The starting design is a 64-residue minibinder that lays its third and fourth helices against the Vibrio UPF0102 protein VEZ01S_38_00600.

Target sequence: MSLLNKLAIGHKYEAKAQRYLAKQGLDFIEKNFHAKCGEIDLIMKDKQEFVFVEVKYRKQQHYGSGVDAVSHSKQLKIKKTAMLWMMKNNLSPSHTYFRFDVISLSSDPEKVEWIQNAIVEG

Starting binder sequence: GYERLIERLRERLPPEVVEFFIKRFPDLKKVSGFKVYFTMAEFIDSKGYPEEVFEEFVEIFDSQ

Computed backbone of the complex, before any changes:
């Protein structure tokens, strides 16, 4: 599997996640935000709340929650990168509603696992 | 340890940011990393510093 193929697969599932969440009523803000301190796959808005989304691809043999697959180190990266994103967008962290979600996708379009508030403070 | 972290912060960050960190977090026992990131992001933003100052703080803080 070439690096280009892995990037294409990731891009495909991020696009699928974006479409799924849009159908659930969330507004698209940005995808693939990159900074030195980390990355955020997808940023959506749910009414007044910004939603920072980690997109996971799972093979059919995995039945566990997508939350179990996000390491503590990755969770901290997402959290600090979200702080940076809010600052870049002139959003005060203490006066902005936000949450961290995980969405887990597979090749089966009917098997989407969306866990809201999957990565909490602490 | 803590003293070396402060030395590294002083080398790269505005003095006001470093002094706030020292006052708010005189030690790091029982303090979550997210609490540190959130608190420092809010302070740096409230003082009008660009986000690069926060990013530099994170790089130094994470390297220990």
């Amino acid at each position: 599997m070439s690096l280009l193929n892995k990037l294409a697969i990731g891009h495909k599932y991020e696009a699928k996640a974006q479409r799924y969440l849009a159908k659930q009523g969330l507004d698209f803000i940005e995808k693939n935000f990159h900074a030195k301190c980390g990355e955020i796959d997808l940023i959506m808005k749910d009414k007044q709340e910004f939603v920072f989304v980690e997109v996971k691809y799972r093979k059919q043999q995995h039945y566990g929650s997508g939350v179990d697959a996000v390491s503590h180190s990755k969770q901290l990266k997402i959290k600090k990168t979200a702080m940076l994103w809010m600052m870049k967008n002139n959003l005060s962290p203490s006066h902005t509603y936000f949450r961290f979600d995980v969405i887990s996708l597979s090749s089966d379009p009917e098997k989407v696992e969306w866990i809201q508030n999957a990565i909490v403070e602490g | 340890g803590y003293e070396r972290l402060i030395e590294r912060l002083r080398e790269r960050l505005p003095p006001e940011v470093v002094e706030f960190f020292i006052k708010r977090f005189p030690d790091l026992k029982k303090v979550s990393g997210f609490k540190v990131y959130f608190t420092m992001a809010e302070f740096i933003d409230s003082k009008g510093y660009p986000e690069e100052v926060f990013e530099e703080f994170v790089e130094i803080f994470d390297s220990q």

Every structure and binding outcome described here comes from computation, not experiment. On binder helix 3, F34, F38 and A41 gather around target M83, while E42 reaches S94 in a target loop. On binder helix 4, E51 and F54 lie against the target helix near M87, and D62 forms a salt bridge with target K80. Each mutant is compared with its parent, the best design up to that point.

Mutating F to L at position 54 is predicted to weaken binding. The parent's ring rests on target M83, L84 and M87, whereas the mutant cannot be placed reliably on the target. Leucine is also hydrophobic, but may be too small to cover this patch.

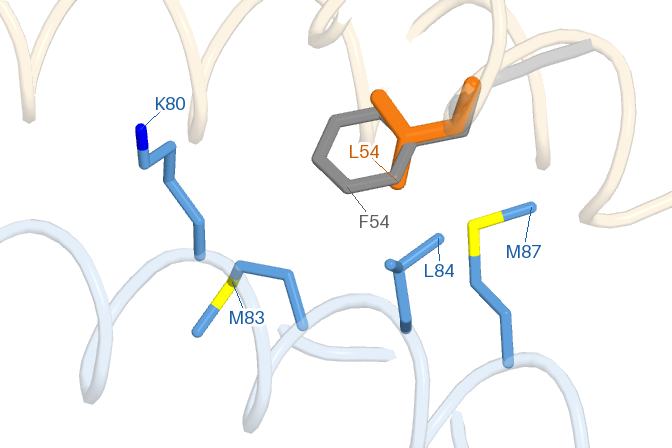
F to L at position 54, with the old side chain in gray, the new one in orange and target K80, M83, L84 and M87 in blue. These views use one predicted model apiece and draw its polar contacts as dashes; the text goes by what most predictions agree on, which may be fewer bonds.

For F to R at position 34, the predicted effect is negative. F34 sits among target K79, M83, F98 and E121, and no dependable binding mode emerges with arginine. A charged group probably suits the nonpolar surface of M83 and F98 poorly, even with a glutamate nearby.

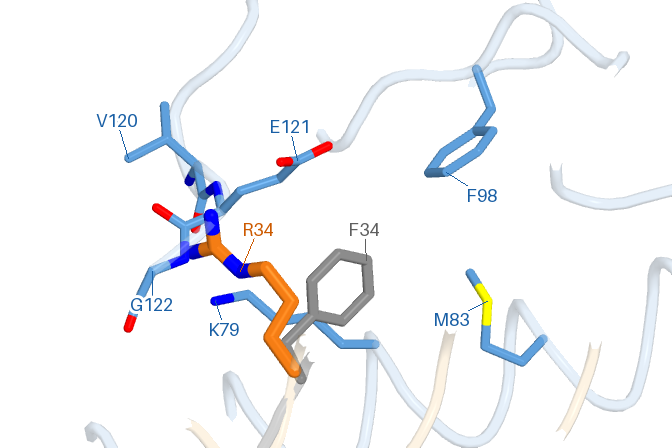
F to R at position 34, laid onto the earlier design's pose, near target K79, M83, F98 and E121.

The mutant with F to V at position 38 is expected to be a weaker binder. F38 spans target M83, P93, S94 and F98; with valine, the binder's placement is uncertain. A short, beta-branched side chain may fall short of this surface, and it is also less comfortable in a helix.

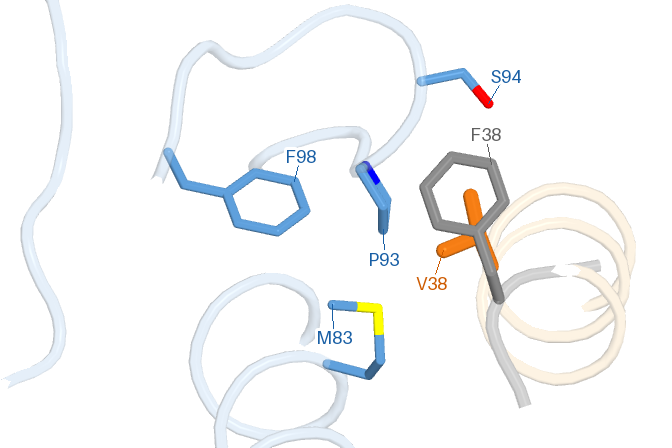
F to V at position 38, with target M83, P93, S94 and F98.

Together, E to K at position 59 and D to Y at position 62 are predicted to diminish binding. In the parent, E59 only grazes target K36, while D62 pairs with target K80. The mutant has no trustworthy pose. Removing acids that face lysines plausibly spoils the charge match, though neither mutation can be blamed separately.

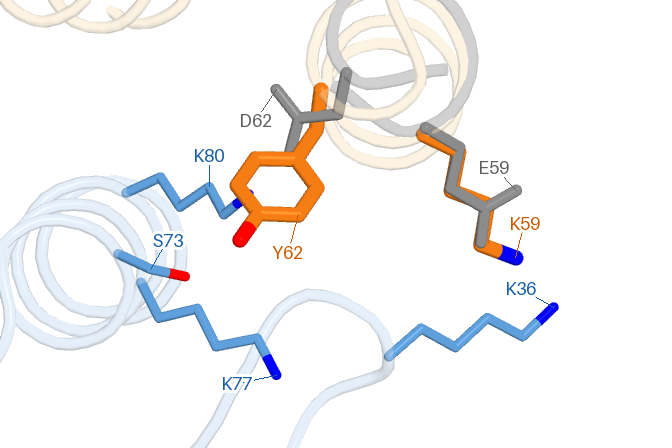
E to K at position 59 and D to Y at position 62, laid onto the earlier design's pose, near target K36, K77 and K80.

Changing Y to E at position 37 is predicted to weaken binding. The tyrosine lies against target L76 and K80, and the mutant's contacts cannot be assigned with confidence. Glutamate could in principle pair with the lysine, but a ring covering the nonpolar parts of these residues seems more useful.

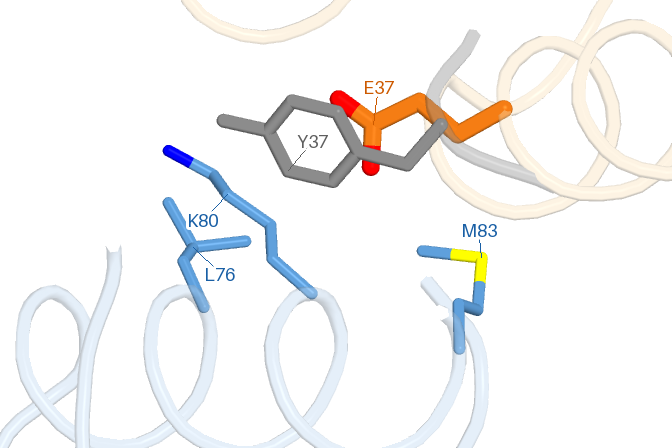
Y to E at position 37, with target L76, K80 and M83.

The mutation E to D at position 42 is predicted to boost binding. Aspartate keeps glutamate's contact and hydrogen bond with target S94 and adds a hydrogen bond to that residue's backbone. The shorter side chain appears to hold the same charge at a better distance from the loop. This mutant becomes the parent.

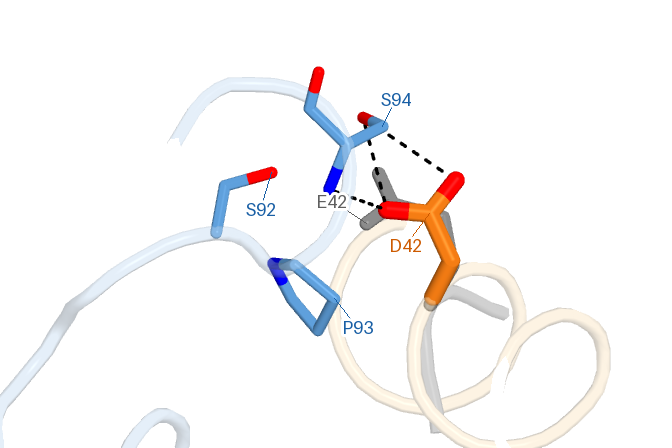
E to D at position 42, with target S92, P93 and S94.

With E to P at position 51, the design is expected to be a much stronger binder. Glutamate touches target L84, M87 and K88, and proline keeps only M87 and K88, so the contacts alone do not explain the gain. Proline may steady the beginning of helix 4 while offering M87 a compact nonpolar surface. P51 is carried forward with D42.

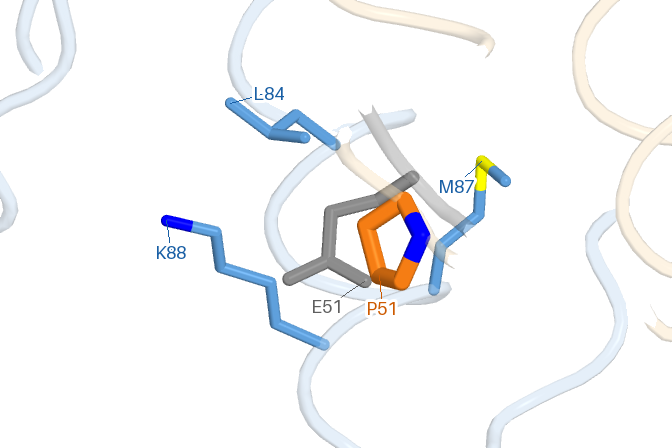
E to P at position 51, with target L84, M87 and K88.

Reverting D to E at position 42 is predicted to diminish binding sharply. Glutamate still touches target S94 but loses aspartate's hydrogen bonds to it, including the one to the backbone. In this parent, the extra methylene seems to push the carboxylate out of position, and D42 stays.

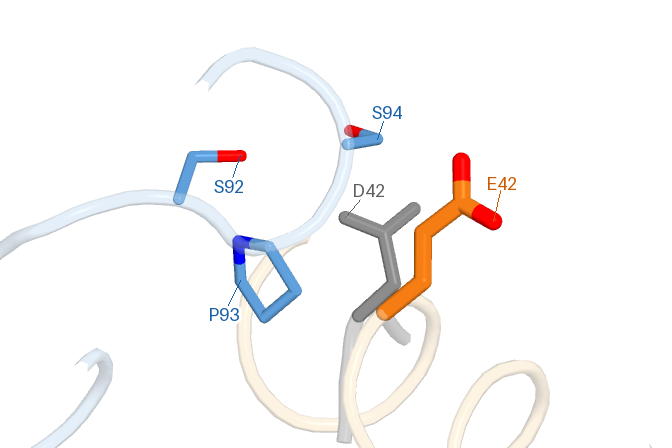
D to E at position 42, with target S92, P93 and S94.

Combining D to L at position 45 with F to Y at position 54 is predicted to strengthen binding. Leucine replaces a charge beside hydrophobic target M87 and trades a contact with P93 for one with S92. Tyrosine keeps the ring on target M83, L84 and M87 and adds a hydrogen bond to the backbone of K80. Elsewhere, binder A41 now reaches target M87, and binder D42 touches target P93 and hydrogen-bonds to S92. Either mutation could account for the closer fit, and both enter the parent.

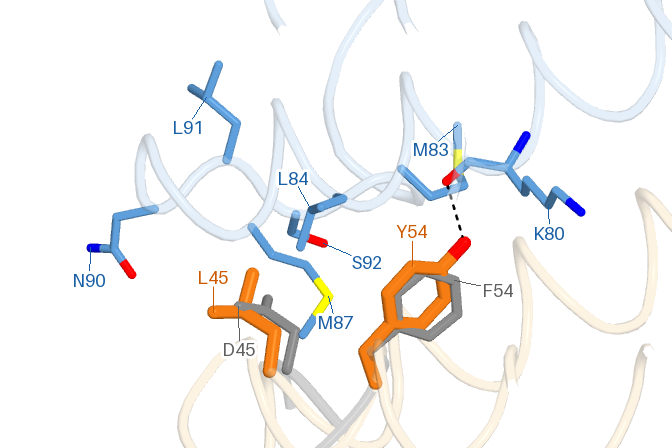
D to L at position 45 and F to Y at position 54, with target K80, M83, L84, M87 and S92.

Mutating S to Q at position 32 leaves predicted binding about the same. The serine, in a binder loop, touches the target's terminal G122, while glutamine finds no lasting partner. That peripheral contact probably contributes little, and the parent keeps S32.

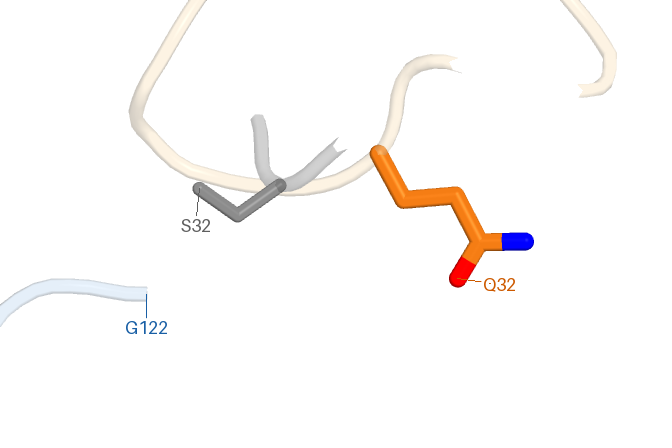
S to Q at position 32, with target G122.

When D to E at position 42 is made in the parent carrying L45 and Y54, the predicted effect is neutral. Glutamate loses some packing against target S94, but preserves the P93 contact and the hydrogen bonds to S92 and S94, backbone included. This suggests that bonding to the loop matters more than which acid does it. D42 is retained.

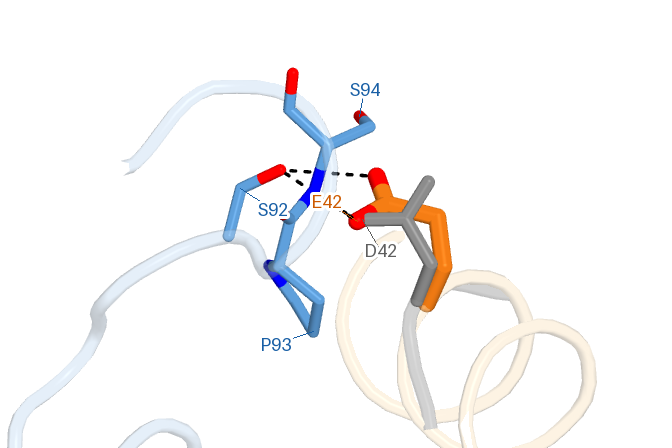
D to E at position 42, beside target S92, P93 and S94.

The mutant with F to K at position 38 is expected to bind about as well as the parent. Lysine keeps target M83, P93 and F98 but not S94; meanwhile binder L45 gains target N90, and binder A41 loses target M83. Lysine's long hydrocarbon stem may stand in for the ring in a way valine could not, although valine was tried in a different parent. The mutation is not kept.

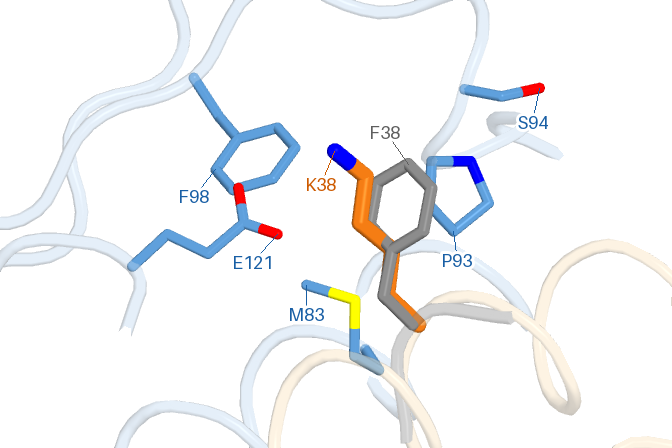
F to K at position 38, with target M83, P93, S94 and F98.

For A to M at position 41, the predicted effect is strongly negative. Alanine sits against target M83 and M87, and methionine extends to M86 and P93 as well. However, binder D42 loses its packing and backbone hydrogen bond with target S94. The added bulk probably props helix 3 away from the loop, costing more than the new contacts return.

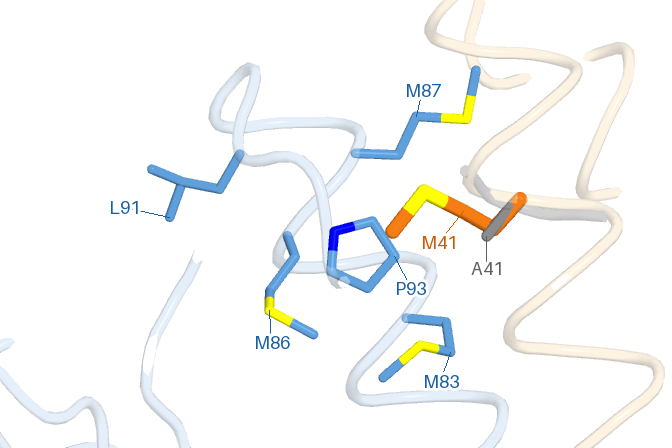
A to M at position 41, with target M83, M86, M87 and P93.

Changing F to L at position 38 makes little difference to predicted binding. Leucine holds on to target M83 and P93 while giving up S94 and F98. Since lysine also keeps M83 and P93, reaching them may be this position's main job. The parent retains F38.

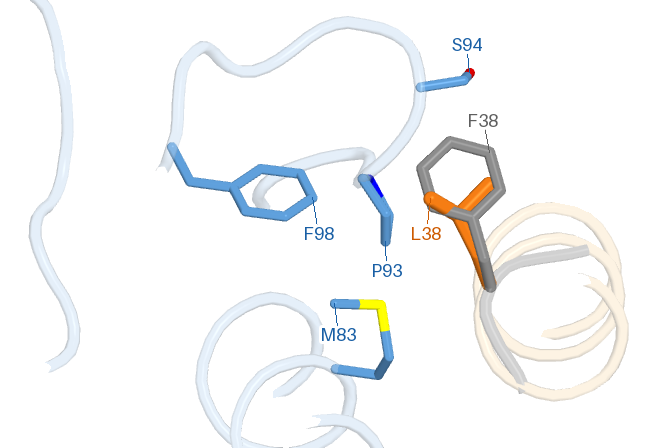
F to L at position 38, with target M83, P93, S94 and F98.

Pairing Y to F at position 37 with F to K at position 38 has no clear predicted effect. Phenylalanine keeps the tyrosine's contact with target K80 and adds L76, so the hydroxyl looks dispensable. Lysine again lies along target M83, P93 and F98, and here forms a salt bridge with E121, perhaps too exposed to water to add much. Neither mutation is carried forward.

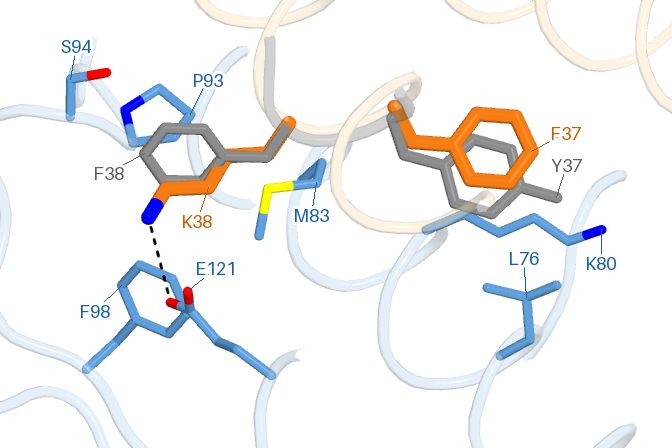
Y to F at position 37 and F to K at position 38, with target L76, K80, M83, P93, F98 and E121.

The combination of Y to Q at position 37 and A to L at position 41 is predicted to weaken binding greatly. Glutamine still meets target K80, and leucine adds target P93 to alanine's contacts. Binder E55 gains target M87, but binder I44 and L45 both lose it, and L45 also leaves target S92. Crowding at position 41 would fit the methionine result, though the missing ring at position 37 may contribute.

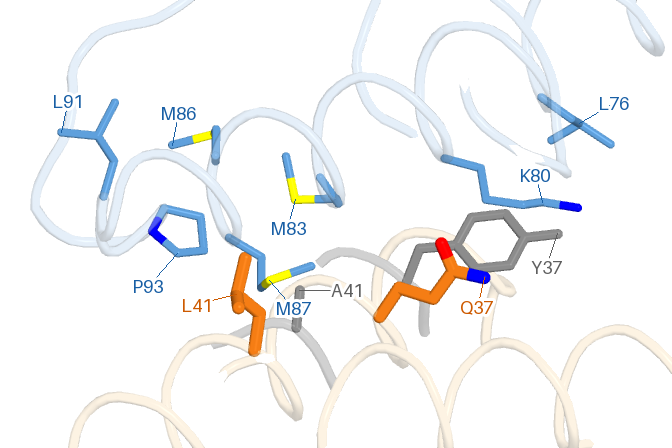
Y to Q at position 37 and A to L at position 41, with target K80, M83, M87 and P93.

The best design overall carries E to D at position 42, D to L at position 45, E to P at position 51 and F to Y at position 54. It is expected to be a far stronger binder than the start, and its interface is modelled with confidence.

Final binder sequence: GYERLIERLRERLPPEVVEFFIKRFPDLKKVSGFKVYFTMADFILSKGYPPEVYEEFVEIFDSQ

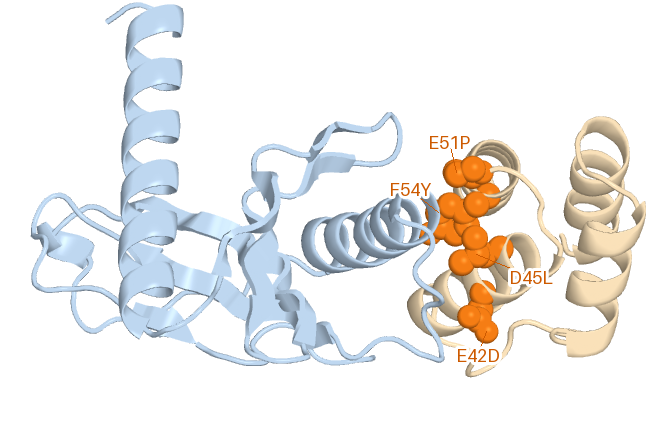
The final complex, with the target in pale blue, the binder in pale orange and the side chains that differ from the start as orange spheres.

Against this target, the predictions favor a hydrophobic binder face over target M83, L84 and M87, with polar contacts around it. On the binder, that means aromatic rings at positions 34, 37 and 54, proline at 51, and a side chain at 38 long enough to reach target M83 and P93, whether F, L or K. L45 and Y54 are favored as a pair. Position 42 needs an acid that hydrogen-bonds to the target loop at S94, and aspartate does so more consistently than glutamate. Acids at 59 and 62, tested only together, form salt bridges with target K36 and K80 in the final model and are worth keeping. The predictions argue against arginine at 34, glutamate at 37, valine at 38 and leucine at 54, and especially against a bulky replacement for the alanine at 41.